The target is a bacterial ParE-like toxin domain protein from a type II toxin-antitoxin system: MALKILSTPTFNRVVKKMPARDKKVVDQVVMEITAAPAIGKEKKGDLAGVFVFKFKINKQETLLAYRLLPDKRKPQEVVLLNIGSHENFYTIMKR

The starting binder is an antibody Fv: VH: QVQLVQSGAEVKKPGASVKVSCKASGYTSTNSFIHWVRQAPGQGLEWMGYIHLKYDVTNYHQNFKDRVTMTRDTSISTAYMELSRLRSDDTAVYYCARTGSPGQGFGFFYPWGQGTTVTVSS VL: DIVMSQSPSSLSASVGDRVTITCKSSQSLVFLLFGTNYLAWYQQKPGKSPKLLIYWADDRESGVPDRFSGSGSGTDFTLTISSLQPEDFATYYCQQGFFPWTFGQGTKLEIK

The two are predicted to dock like this:
């Protein structure tokens, strides 16, 4: 059962600026999340219901945030919220 | 340098079940998908399904979903594929294959196990 | 399921020849979000498991000789062997990288 993939303008803007090779890595991560949505770590507090998956692009740790709809137990959609390094990642997410 | 080592050949009668194992060795991560692909004699490759070793998440091709069960034992890094109600046209070599973490080519298979021949004959 | 059609089904060639094999998918293999072509090529020798040669349509896997190259996008893809070597006689498969995964029917490359 394939999950529907949705993305925010924030996510799209960051990815659009990436080199083609890095976009391919992001594609693989997104497909991997749809295949096993539990691989991200569920956040708490202000970010409750948000999952964050860590991976590397060019040896740089990169975070991808997503939400599972309608819920994590029987997800039908993955909403890609943000992608980036640690420095600004959570600040942007709280807007 | 992950290697996938599969269990040995099986001969079965129609109506029986077969369970094939696929053990990952080397520098392994349980954060990996194991796929099962079969090849009938003289034929091409047919994808059957996958299991995630860490999270026990499975997904089966519709043609097999009512006869196949994929399981794993994380303590020994081993995936299993069980096919029930065998028919003669299930005679094939059954391969396991890995896709792994991001940047390792999710959706593409490397490495492959050596294959397990299953023969179904009356 | 996405149908993958290879041509030719078989061909004979001599060492040193340039060989092309084509693969056509029933749907575009471009991931809409990022423009990546989800197509791979495998080599399989008799009695052996498949070996990944090319992924993302044109990226060579580590250890694969540079005489192997992939090209194409969308629905039409090509594997090229620029100067055939004795060890290249095998069956070649294309594979699309979306659920549910499907393979072409194969192209058998034989020595002339």
């Amino acid at each position: 059962m394939a999950l529907k993939i949705l993305s925010t303008p924030t996510f799209n803007r960051v990815v659009k600026k990436m080199p083609a090779r890095d976009k391919k890595v992001v594609d693989q991560v997104v497909m991997e999340i749809t295949a096993a949505p539990a691989i991200g770590k569920e956040k708490k507090g202000d970010l409750a219901g948000v999952f964050v998956f860590k991976f590397k692009i060019n040896k740089q740790e990169t975070l991808l945030a997503y939400r599972l709809l309608p819920d994590k137990r029987k997800p039908q959609e993955v909403v890609l919220l943000n992608i980036g390094s640690h420095e600004n990642f959570y600040t942007i997410m709280k807007r | 340098q992950v290697q996938l080592v599969q269990s040995g050949a099986e001969v079965k009668k129609p109506g029986a079940s077969v369970k094939v194992s696929c053990k990952a060795s080397g520098y392994t991560s349980t954060n990996s998908f194991i796929h099962w692909v079969r090849q009938a004699p003289g034929q091409g490759l047919e994808w059957m399904g996958y299991i995630h070793l860490k999270y026990d998440v499975t997904n089966y091709h519709q043609n097999f979903k009512d006869r196949v069960t994929m399981t794993r034992d994380t303590s020994i890094s081993t995936a299993y594929m069980e096919l029930s109600r065998l028919r003669s046209d299930d005679t094939a070599v059954y391969y396991c294959a890995r896709t792994g973490s991001p940047g390792q080519g999710f959706g593409f298979f490397y490495p492959w196990g050596q294959g397990t021949t299953v023969t179904v004959s009356s | 399921d996405i149908v993958m059609s290879q041509s030719p089904s078989s061909l004979s060639a001599s060492v040193g020849d340039r060989v092309t094999i084509t693969c056509k998918s029933s749907q575009s293999l471009v991931f809409l979000l990022f423009g990546t072509n989800y197509l791979a090529w495998y080599q399989q020798k008799p009695g052996k498991s498949p070996k990944l040669l090319i992924y993302w349509a044109d990226d060579r896997e580590s250890g694969v000789p540079d005489r192997f190259s992939g090209s194409g996008s969308g629905t039409d893809f090509t594997l090229t062997i620029s100067s055939l070597q004795p060890e290249d006689f095998a069956t070649y498969y294309c594979q699309q990288g979306f659920f549910p995964w499907t393979f072409g029917q194969g192209t058998k490359l034989e020595i002339k």

Numbering is sequential along each chain. Antibody residues are marked heavy-chain or light-chain, and unmarked residues belong to the target.

The site centers on a helical stretch of the target. Light-chain aspartates pair with Arg21 and Lys24, while light-chain aromatic rings lie against Val26, Asp27, Val30 and Met31. The heavy chain meets Gln28, Glu32 and the surface from Ala35 to Ile39. All structures and outcomes here are computed, not measured. Each round alters the parent sequence, meaning the best design so far.

What is the predicted binding outcome of glycine in place of heavy-chain Ser101, arginine in place of heavy-chain Gly107 and phenylalanine in place of light-chain Gly97? A large reduction. The two original glycines sit at the fringe of Gln28 and Met31, where bulky replacements may not fit. The variant has no reliable modelled placement to confirm this.

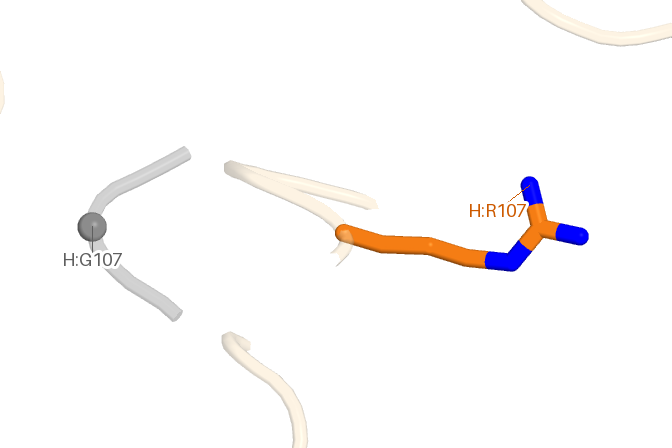
Arginine in place of heavy-chain Gly107, overlaid on the parent pose, with old side chains gray, new ones orange and target residues blue, though none is near enough to draw here. Here and below, any dashes link polar atoms that lie close in one sampled model; the text goes by what most predictions agree on, which may be fewer bonds.

In the computational model, do tyrosine in place of heavy-chain Ser101, aspartate in place of heavy-chain Phe106 and phenylalanine in place of light-chain Tyr38 tighten or loosen the complex? They tighten it, and all three enter the parent sequence. The new tyrosine reaches Phe55, where serine had no lasting contact. The light-chain ring, now without its hydroxyl, keeps Asp27 and Met31 and adds Gln28. These gains may outweigh the packing on Gln28, Met31 and Glu32 given up with heavy-chain Phe106, but no substitution can be credited alone.

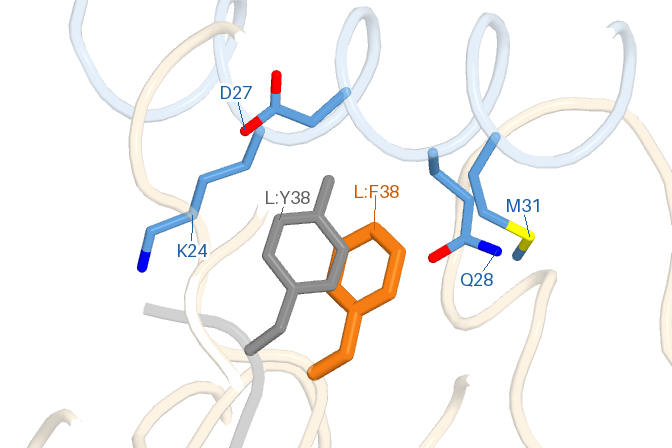
Phenylalanine in place of light-chain Tyr38, with target Lys24, Asp27, Gln28 and Met31.

With tyrosine in place of heavy-chain Phe33, serine in place of light-chain Phe34 and glutamate in place of light-chain Asp59, is predicted binding tightened or loosened? Greatly loosened, by the look of it, with no dependable pose. Serine probably cannot cover Val15, Lys23, Val26 and Asp27 as the ring does. The longer glutamate may also disturb the salt bridges to Arg21 and Lys24.

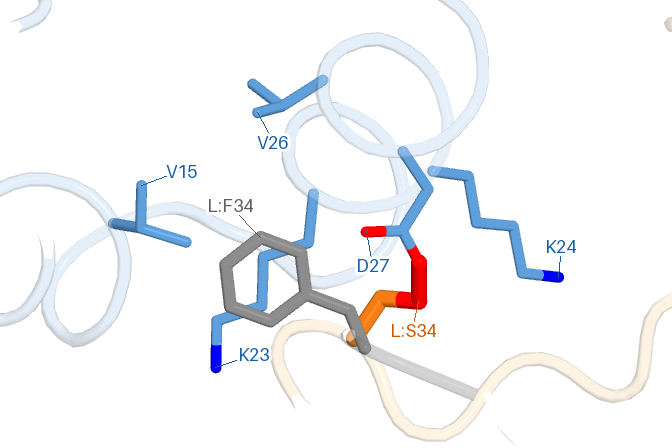
Serine in place of light-chain Phe34, with target Val15, Lys23, Val26 and Asp27.

What is the verdict on valine in place of heavy-chain Tyr101, glutamate in place of heavy-chain Asp106 and glutamate in place of light-chain Leu33: a help, a hindrance or neither? A large hindrance to predicted binding. None of the new residues makes a lasting contact, so the tyrosine's packing on Phe55 and the leucine's on Val30 go unreplaced. Light-chain backbone hydrogen bonds to Asp27 also disappear.

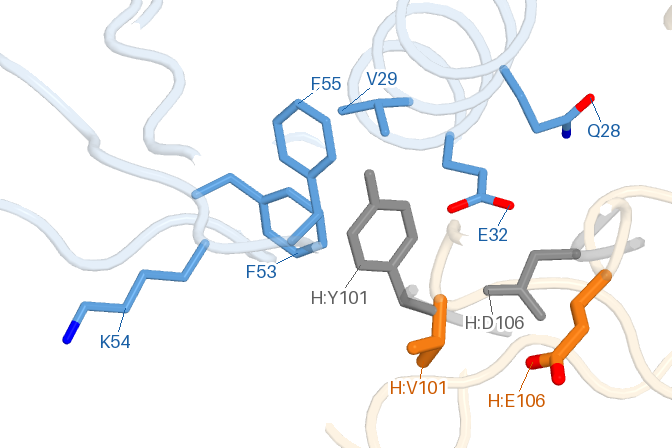
Valine in place of heavy-chain Tyr101 and glutamate in place of heavy-chain Asp106, with target Gln28, Glu32 and Phe55.

Are isoleucine in place of heavy-chain Phe33, glycine in place of heavy-chain Asp106 and tyrosine in place of light-chain Thr36 expected to increase affinity? No; a large decrease is expected. The small threonine fits against Lys24 and hydrogen-bonds to Asp27, an arrangement a tyrosine ring could crowd. The variant's position is too uncertain to show new contacts.

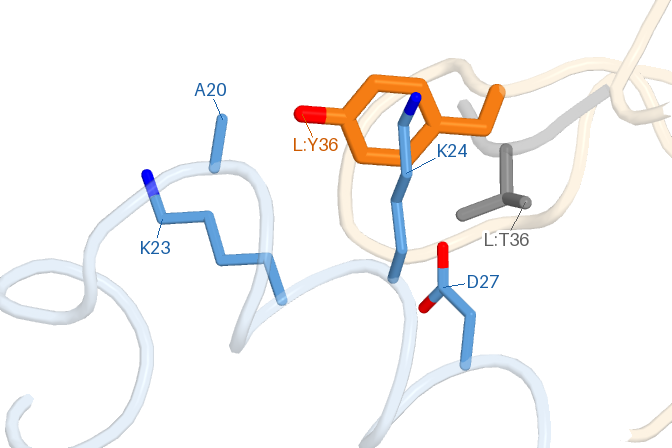
Tyrosine in place of light-chain Thr36, with target Lys23, Lys24 and Asp27.

Could phenylalanine in place of heavy-chain Asp106, with serine in place of both light-chain Leu33 and light-chain Phe34, give a tighter hold? No, the modelled hold is looser. The antibody shifts, and the restored ring lies along Gln28, Met31, Glu32 and Ala35. The serines, however, give up Val15, Val26 and Val30. That hydrophobic loss seems to dominate, even though one serine hydrogen-bonds to Asp27.

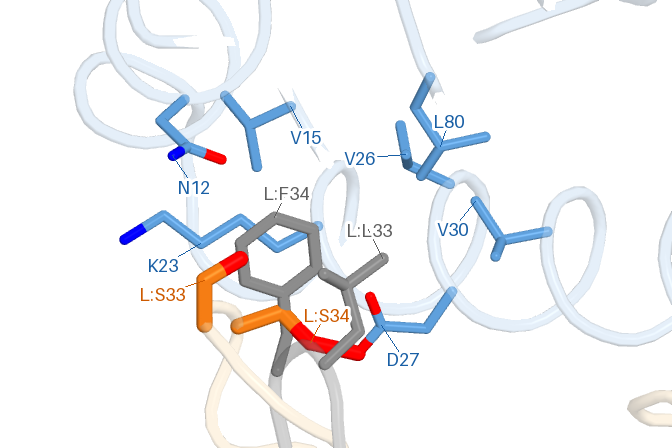
Serines in place of light-chain Leu33 and light-chain Phe34, with target Val15, Val26, Asp27 and Val30.

What is the computed binding outcome of asparagine in place of heavy-chain Tyr101, alanine in place of heavy-chain Gly107 and valine in place of heavy-chain Phe108? A large improvement, and all three join the parent sequence. Their own contacts do not explain it: packing on Phe55 is lost, asparagine only grazes Val25, and the other two make no lasting contact. The benefit may be indirect, since heavy-chain Gln104 now meets Lys56, light-chain Leu33 reaches Leu80 and light-chain Phe99 rests on Met31.

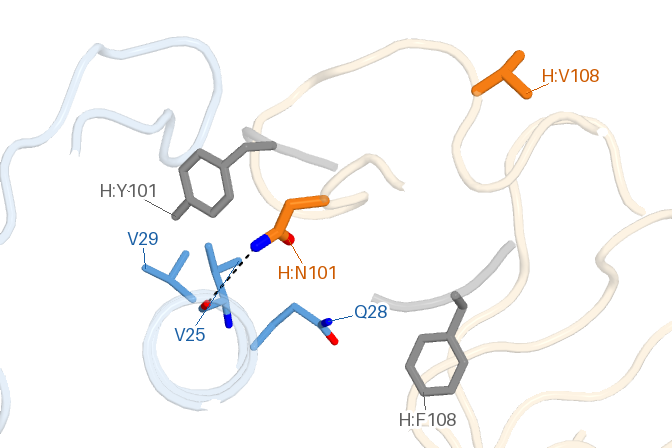
Asparagine in place of heavy-chain Tyr101 and valine in place of heavy-chain Phe108, with the old binder overlaid on the new pose beside target Val25, Gln28 and Val29.

Do tyrosine in place of heavy-chain Phe33, asparagine in place of heavy-chain Gly103 and serine in place of light-chain Phe34 tighten or loosen the modelled complex? They loosen it greatly, leaving no trustworthy pose. The glycine's backbone hydrogen-bonds to that of Asn58, perhaps in a shape asparagine adopts less readily. Serine again removes the ring covering Val15 and Val26.

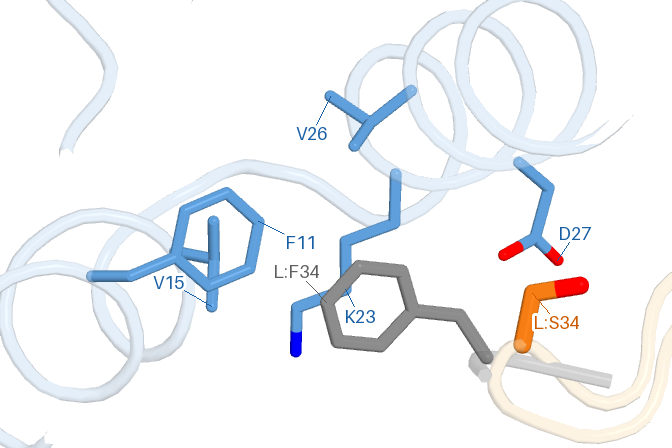
Serine in place of light-chain Phe34, overlaid on the parent pose, with target Phe11, Val15, Val26 and Asp27.

With serine in place of heavy-chain Pro102 and arginine in place of both heavy-chain Gln104 and light-chain Phe34, is binding tightened or loosened? Much loosened, going by the prediction. Serine gains a hydrogen bond to Glu32, but the glutamine's contact with Lys56 is gone. The light-chain arginine keeps only Asp27, suggesting that a charged side chain is a poor match for the neighboring valines.

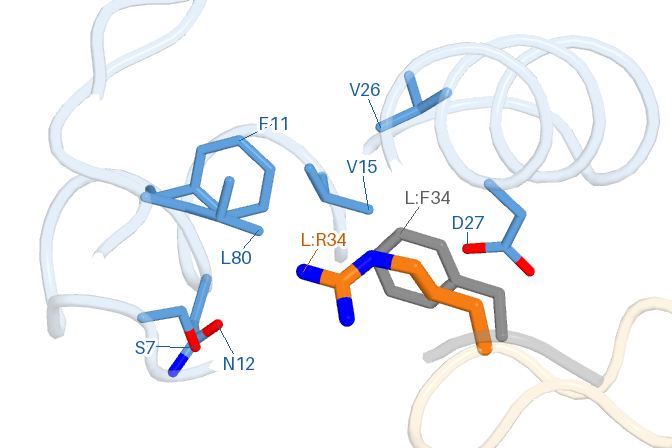
Arginine in place of light-chain Phe34, with target Phe11, Val15, Val26 and Asp27.

Are leucine in place of heavy-chain Phe33, arginine in place of heavy-chain Asn101 and isoleucine in place of light-chain Phe34 a help, a hindrance or neither? A major hindrance to computed binding. Leucine loses the ring's contacts with Glu32, Ala36 and Ile39, and arginine finds no steady partner. Isoleucine keeps the backbone bond to Asp27 but misses Val15 and Val26. Hydrophobic character without a ring's reach appears insufficient.

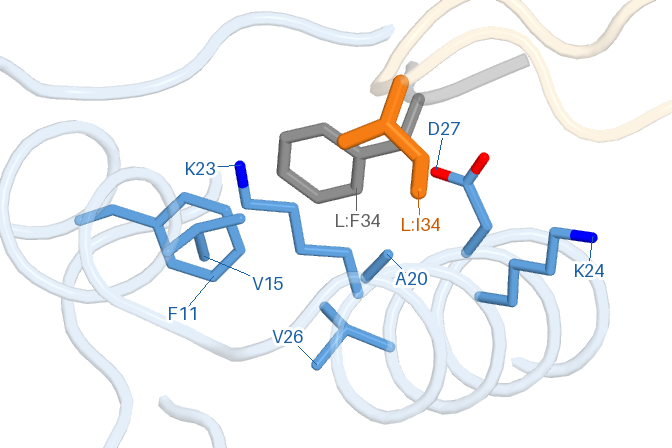
Isoleucine in place of light-chain Phe34, with target Val15, Lys23, Lys24, Val26 and Asp27.

Should tyrosine in place of heavy-chain Val57, glutamate in place of heavy-chain Asn101 and lysine in place of light-chain Phe31 increase affinity? No; a decrease is expected. Where valine only brushed the target, tyrosine covers Ala36, Pro37 and Ala38 and hydrogen-bonds to the Ala38 backbone. But glutamate holds nothing, and lysine abandons Ile5, Asp27, Val30 and Met31, plausibly the greater cost.

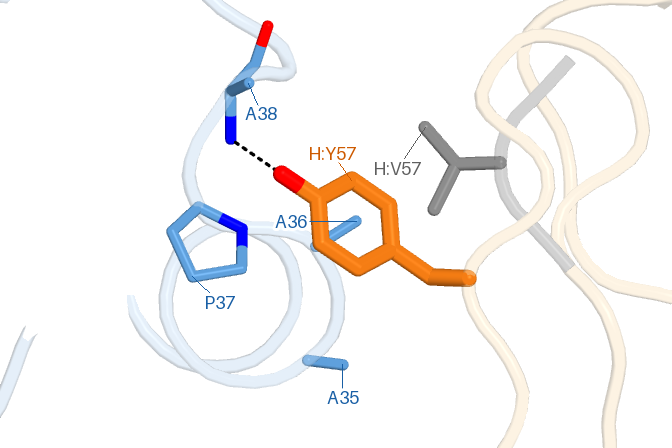
Tyrosine in place of heavy-chain Val57, with target Ala35, Ala36, Pro37 and Ala38.

Could aspartate in place of light-chain Phe31, methionine in place of light-chain Phe34 and serine in place of light-chain Phe38 give a tighter hold? No, a far looser hold is predicted, with no convincing placement. All three rings normally surround Asp27 and cover nearby hydrophobic side chains. Removing them probably strips that packing, and the new aspartate may repel Asp27.

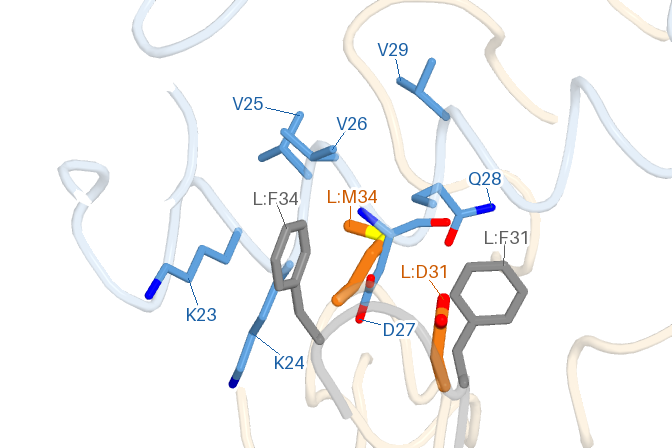
Methionine in place of light-chain Phe34 and aspartate in place of light-chain Phe31, overlaid on the parent pose, with target Lys23 through Val29.

What happens to predicted binding with methionine in place of heavy-chain His52, histidine in place of heavy-chain Tyr110 and tyrosine in place of light-chain Gly35? A large reduction. Local contacts explain little: methionine still meets Ile39, the new tyrosine keeps the backbone bond to Asp27, and histidine loses only a faint touch on Gln28. The cost may lie elsewhere, as heavy-chain Phe33 leaves Glu32 and Ala36, and heavy-chain Tyr50 loses its hydrogen bond to Ala35.

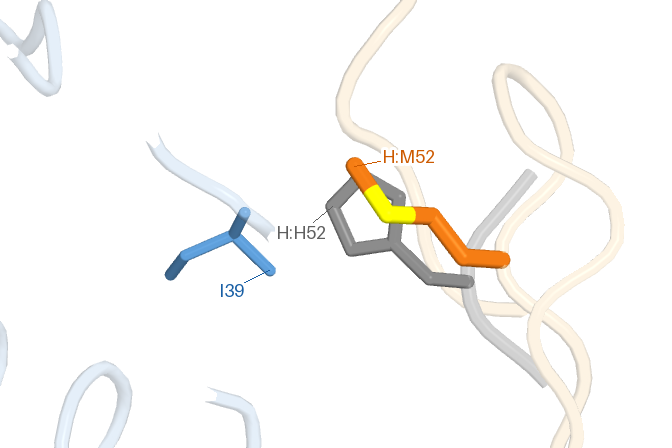
Methionine in place of heavy-chain His52, with target Ile39.

In the model, do isoleucine in place of heavy-chain Phe33, tyrosine in place of heavy-chain Asn101 and isoleucine in place of light-chain Leu33 tighten or loosen the complex? They loosen it sharply. Tyrosine settles against Gln28, Val29 and Phe53 and hydrogen-bonds to Glu32. That apparently fails to compensate for the isoleucines: the heavy-chain one loses Ala36 and Ile39, and the light-chain one trades Val30 and Leu80 for Ile5.

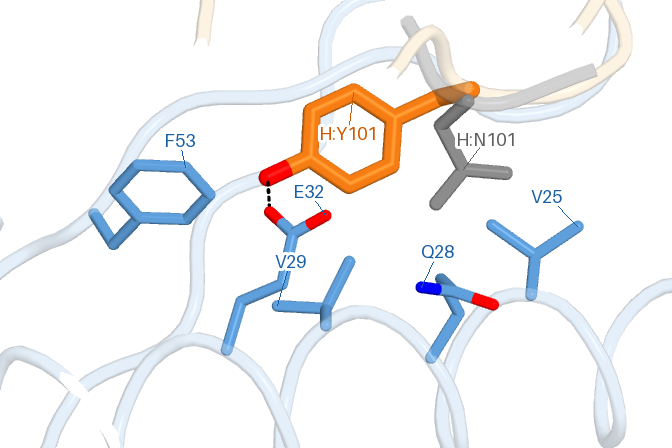
Tyrosine in place of heavy-chain Asn101, with target Gln28, Val29, Glu32 and Phe53.

With leucine in place of both heavy-chain Val57 and heavy-chain Asn101, and valine in place of light-chain Phe38, is modelled binding tightened or loosened? Greatly loosened, it seems. The leucines add packing on Ala36, Gln28 and Val29. The short valine, though, keeps Met31 without reaching Asp27 or Gln28, and light-chain Phe99 slips off Met31. Those light-chain losses may matter more.

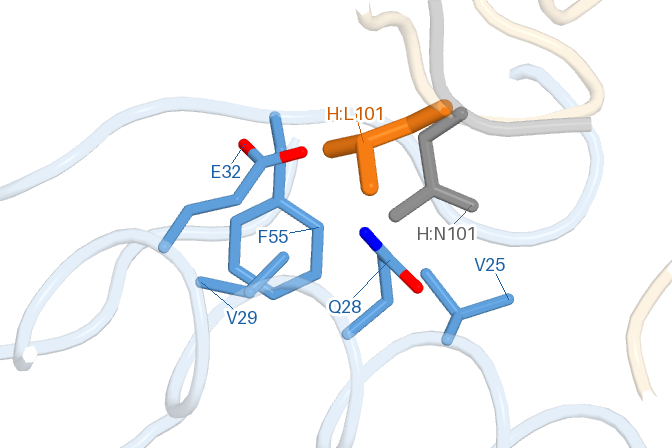
Leucine in place of heavy-chain Asn101, with target Val25, Gln28 and Val29.

What is the verdict on aspartate in place of heavy-chain Asn31, methionine in place of light-chain Leu33 and serine in place of light-chain Phe34: a help, a hindrance or neither? A hindrance to predicted binding. Methionine reaches Phe11 and Leu80, and serine hydrogen-bonds to Asp27. Yet packing on Phe53, Val30, Val15 and Val26 is lost, again suggesting that a polar bond does not repay uncovered hydrophobic surface.

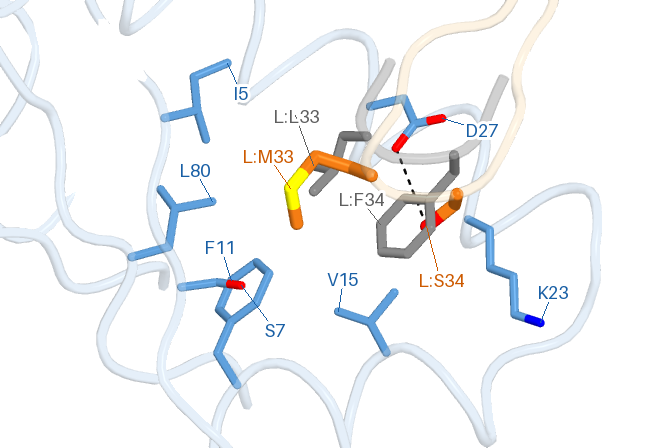
Serine in place of light-chain Phe34 and methionine in place of light-chain Leu33, with target Phe11, Val15, Asp27 and Leu80.

Are glycine in place of heavy-chain Tyr55, proline in place of light-chain Phe31 and phenylalanine in place of light-chain Leu33 expected to raise affinity? No; a steep drop is expected. The new ring spreads over Ile5, Ser7, Phe11 and Leu80. However, glycine gives up Ile39, and proline merely skims Asp27 where phenylalanine also covered Ile5, Val30 and Met31. The ring gained seemingly cannot offset the two removed.

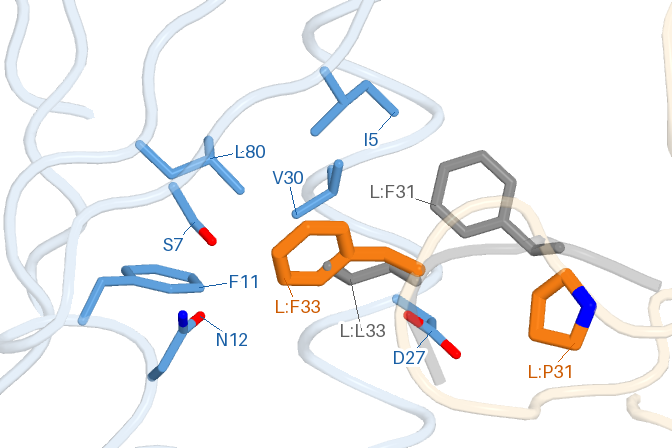
Phenylalanine in place of light-chain Leu33 and proline in place of light-chain Phe31, with target Ile5, Phe11, Asp27 and Leu80.

The best design, predicted to bind far better than the start, combines the second and seventh rounds. It carries heavy-chain Asn101, heavy-chain Asp106, heavy-chain Ala107, heavy-chain Val108 and light-chain Phe38: VH: QVQLVQSGAEVKKPGASVKVSCKASGYTSTNSFIHWVRQAPGQGLEWMGYIHLKYDVTNYHQNFKDRVTMTRDTSISTAYMELSRLRSDDTAVYYCARTGNPGQGDAVFYPWGQGTTVTVSS VL: DIVMSQSPSSLSASVGDRVTITCKSSQSLVFLLFGTNFLAWYQQKPGKSPKLLIYWADDRESGVPDRFSGSGSGTDFTLTISSLQPEDFATYYCQQGFFPWTFGQGTKLEIK

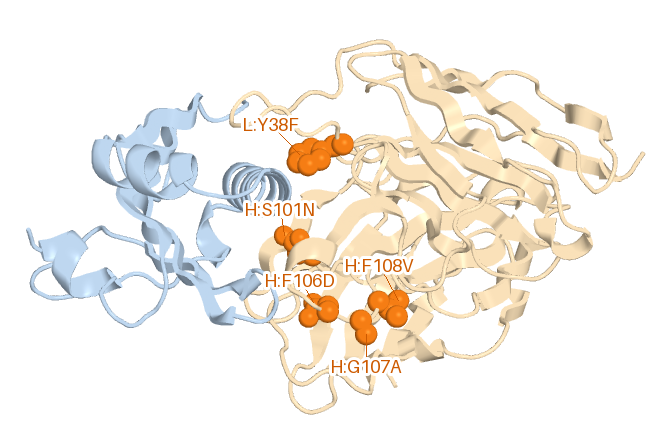
The whole final complex, with the target pale blue, the binder pale orange and side chains that differ from the start as orange spheres.

Because substitutions always come in groups, preferences at single positions are inferences. The predictions favor broad hydrophobic coverage around Asp27: light-chain Phe31 on Ile5, Val30 and Met31, light-chain Leu33 on Val30 and Leu80, light-chain Phe34 on Val15 and Val26, and light-chain Phe38 on Gln28 and Met31. The favored design also keeps small residues, light-chain Gly35 and light-chain Thr36, hydrogen-bonded to Asp27, while light-chain Asp58 and light-chain Asp59 supply negative charge to the patch formed by Arg21 and Lys24.

In the heavy chain, the predictions favor rings near Ala35 to Ile39, at positions 33, 50, 52 and 55. They favor modest side chains at heavy-chain positions 101 and 106 to 108, in a loop where heavy-chain Gly103 and heavy-chain Gln104 reach Asn58 and Lys56. They argue against putting charged or small polar residues on the light chain's hydrophobic contacts, adding bulk at interface glycines, and giving up an established light-chain ring for new contacts elsewhere.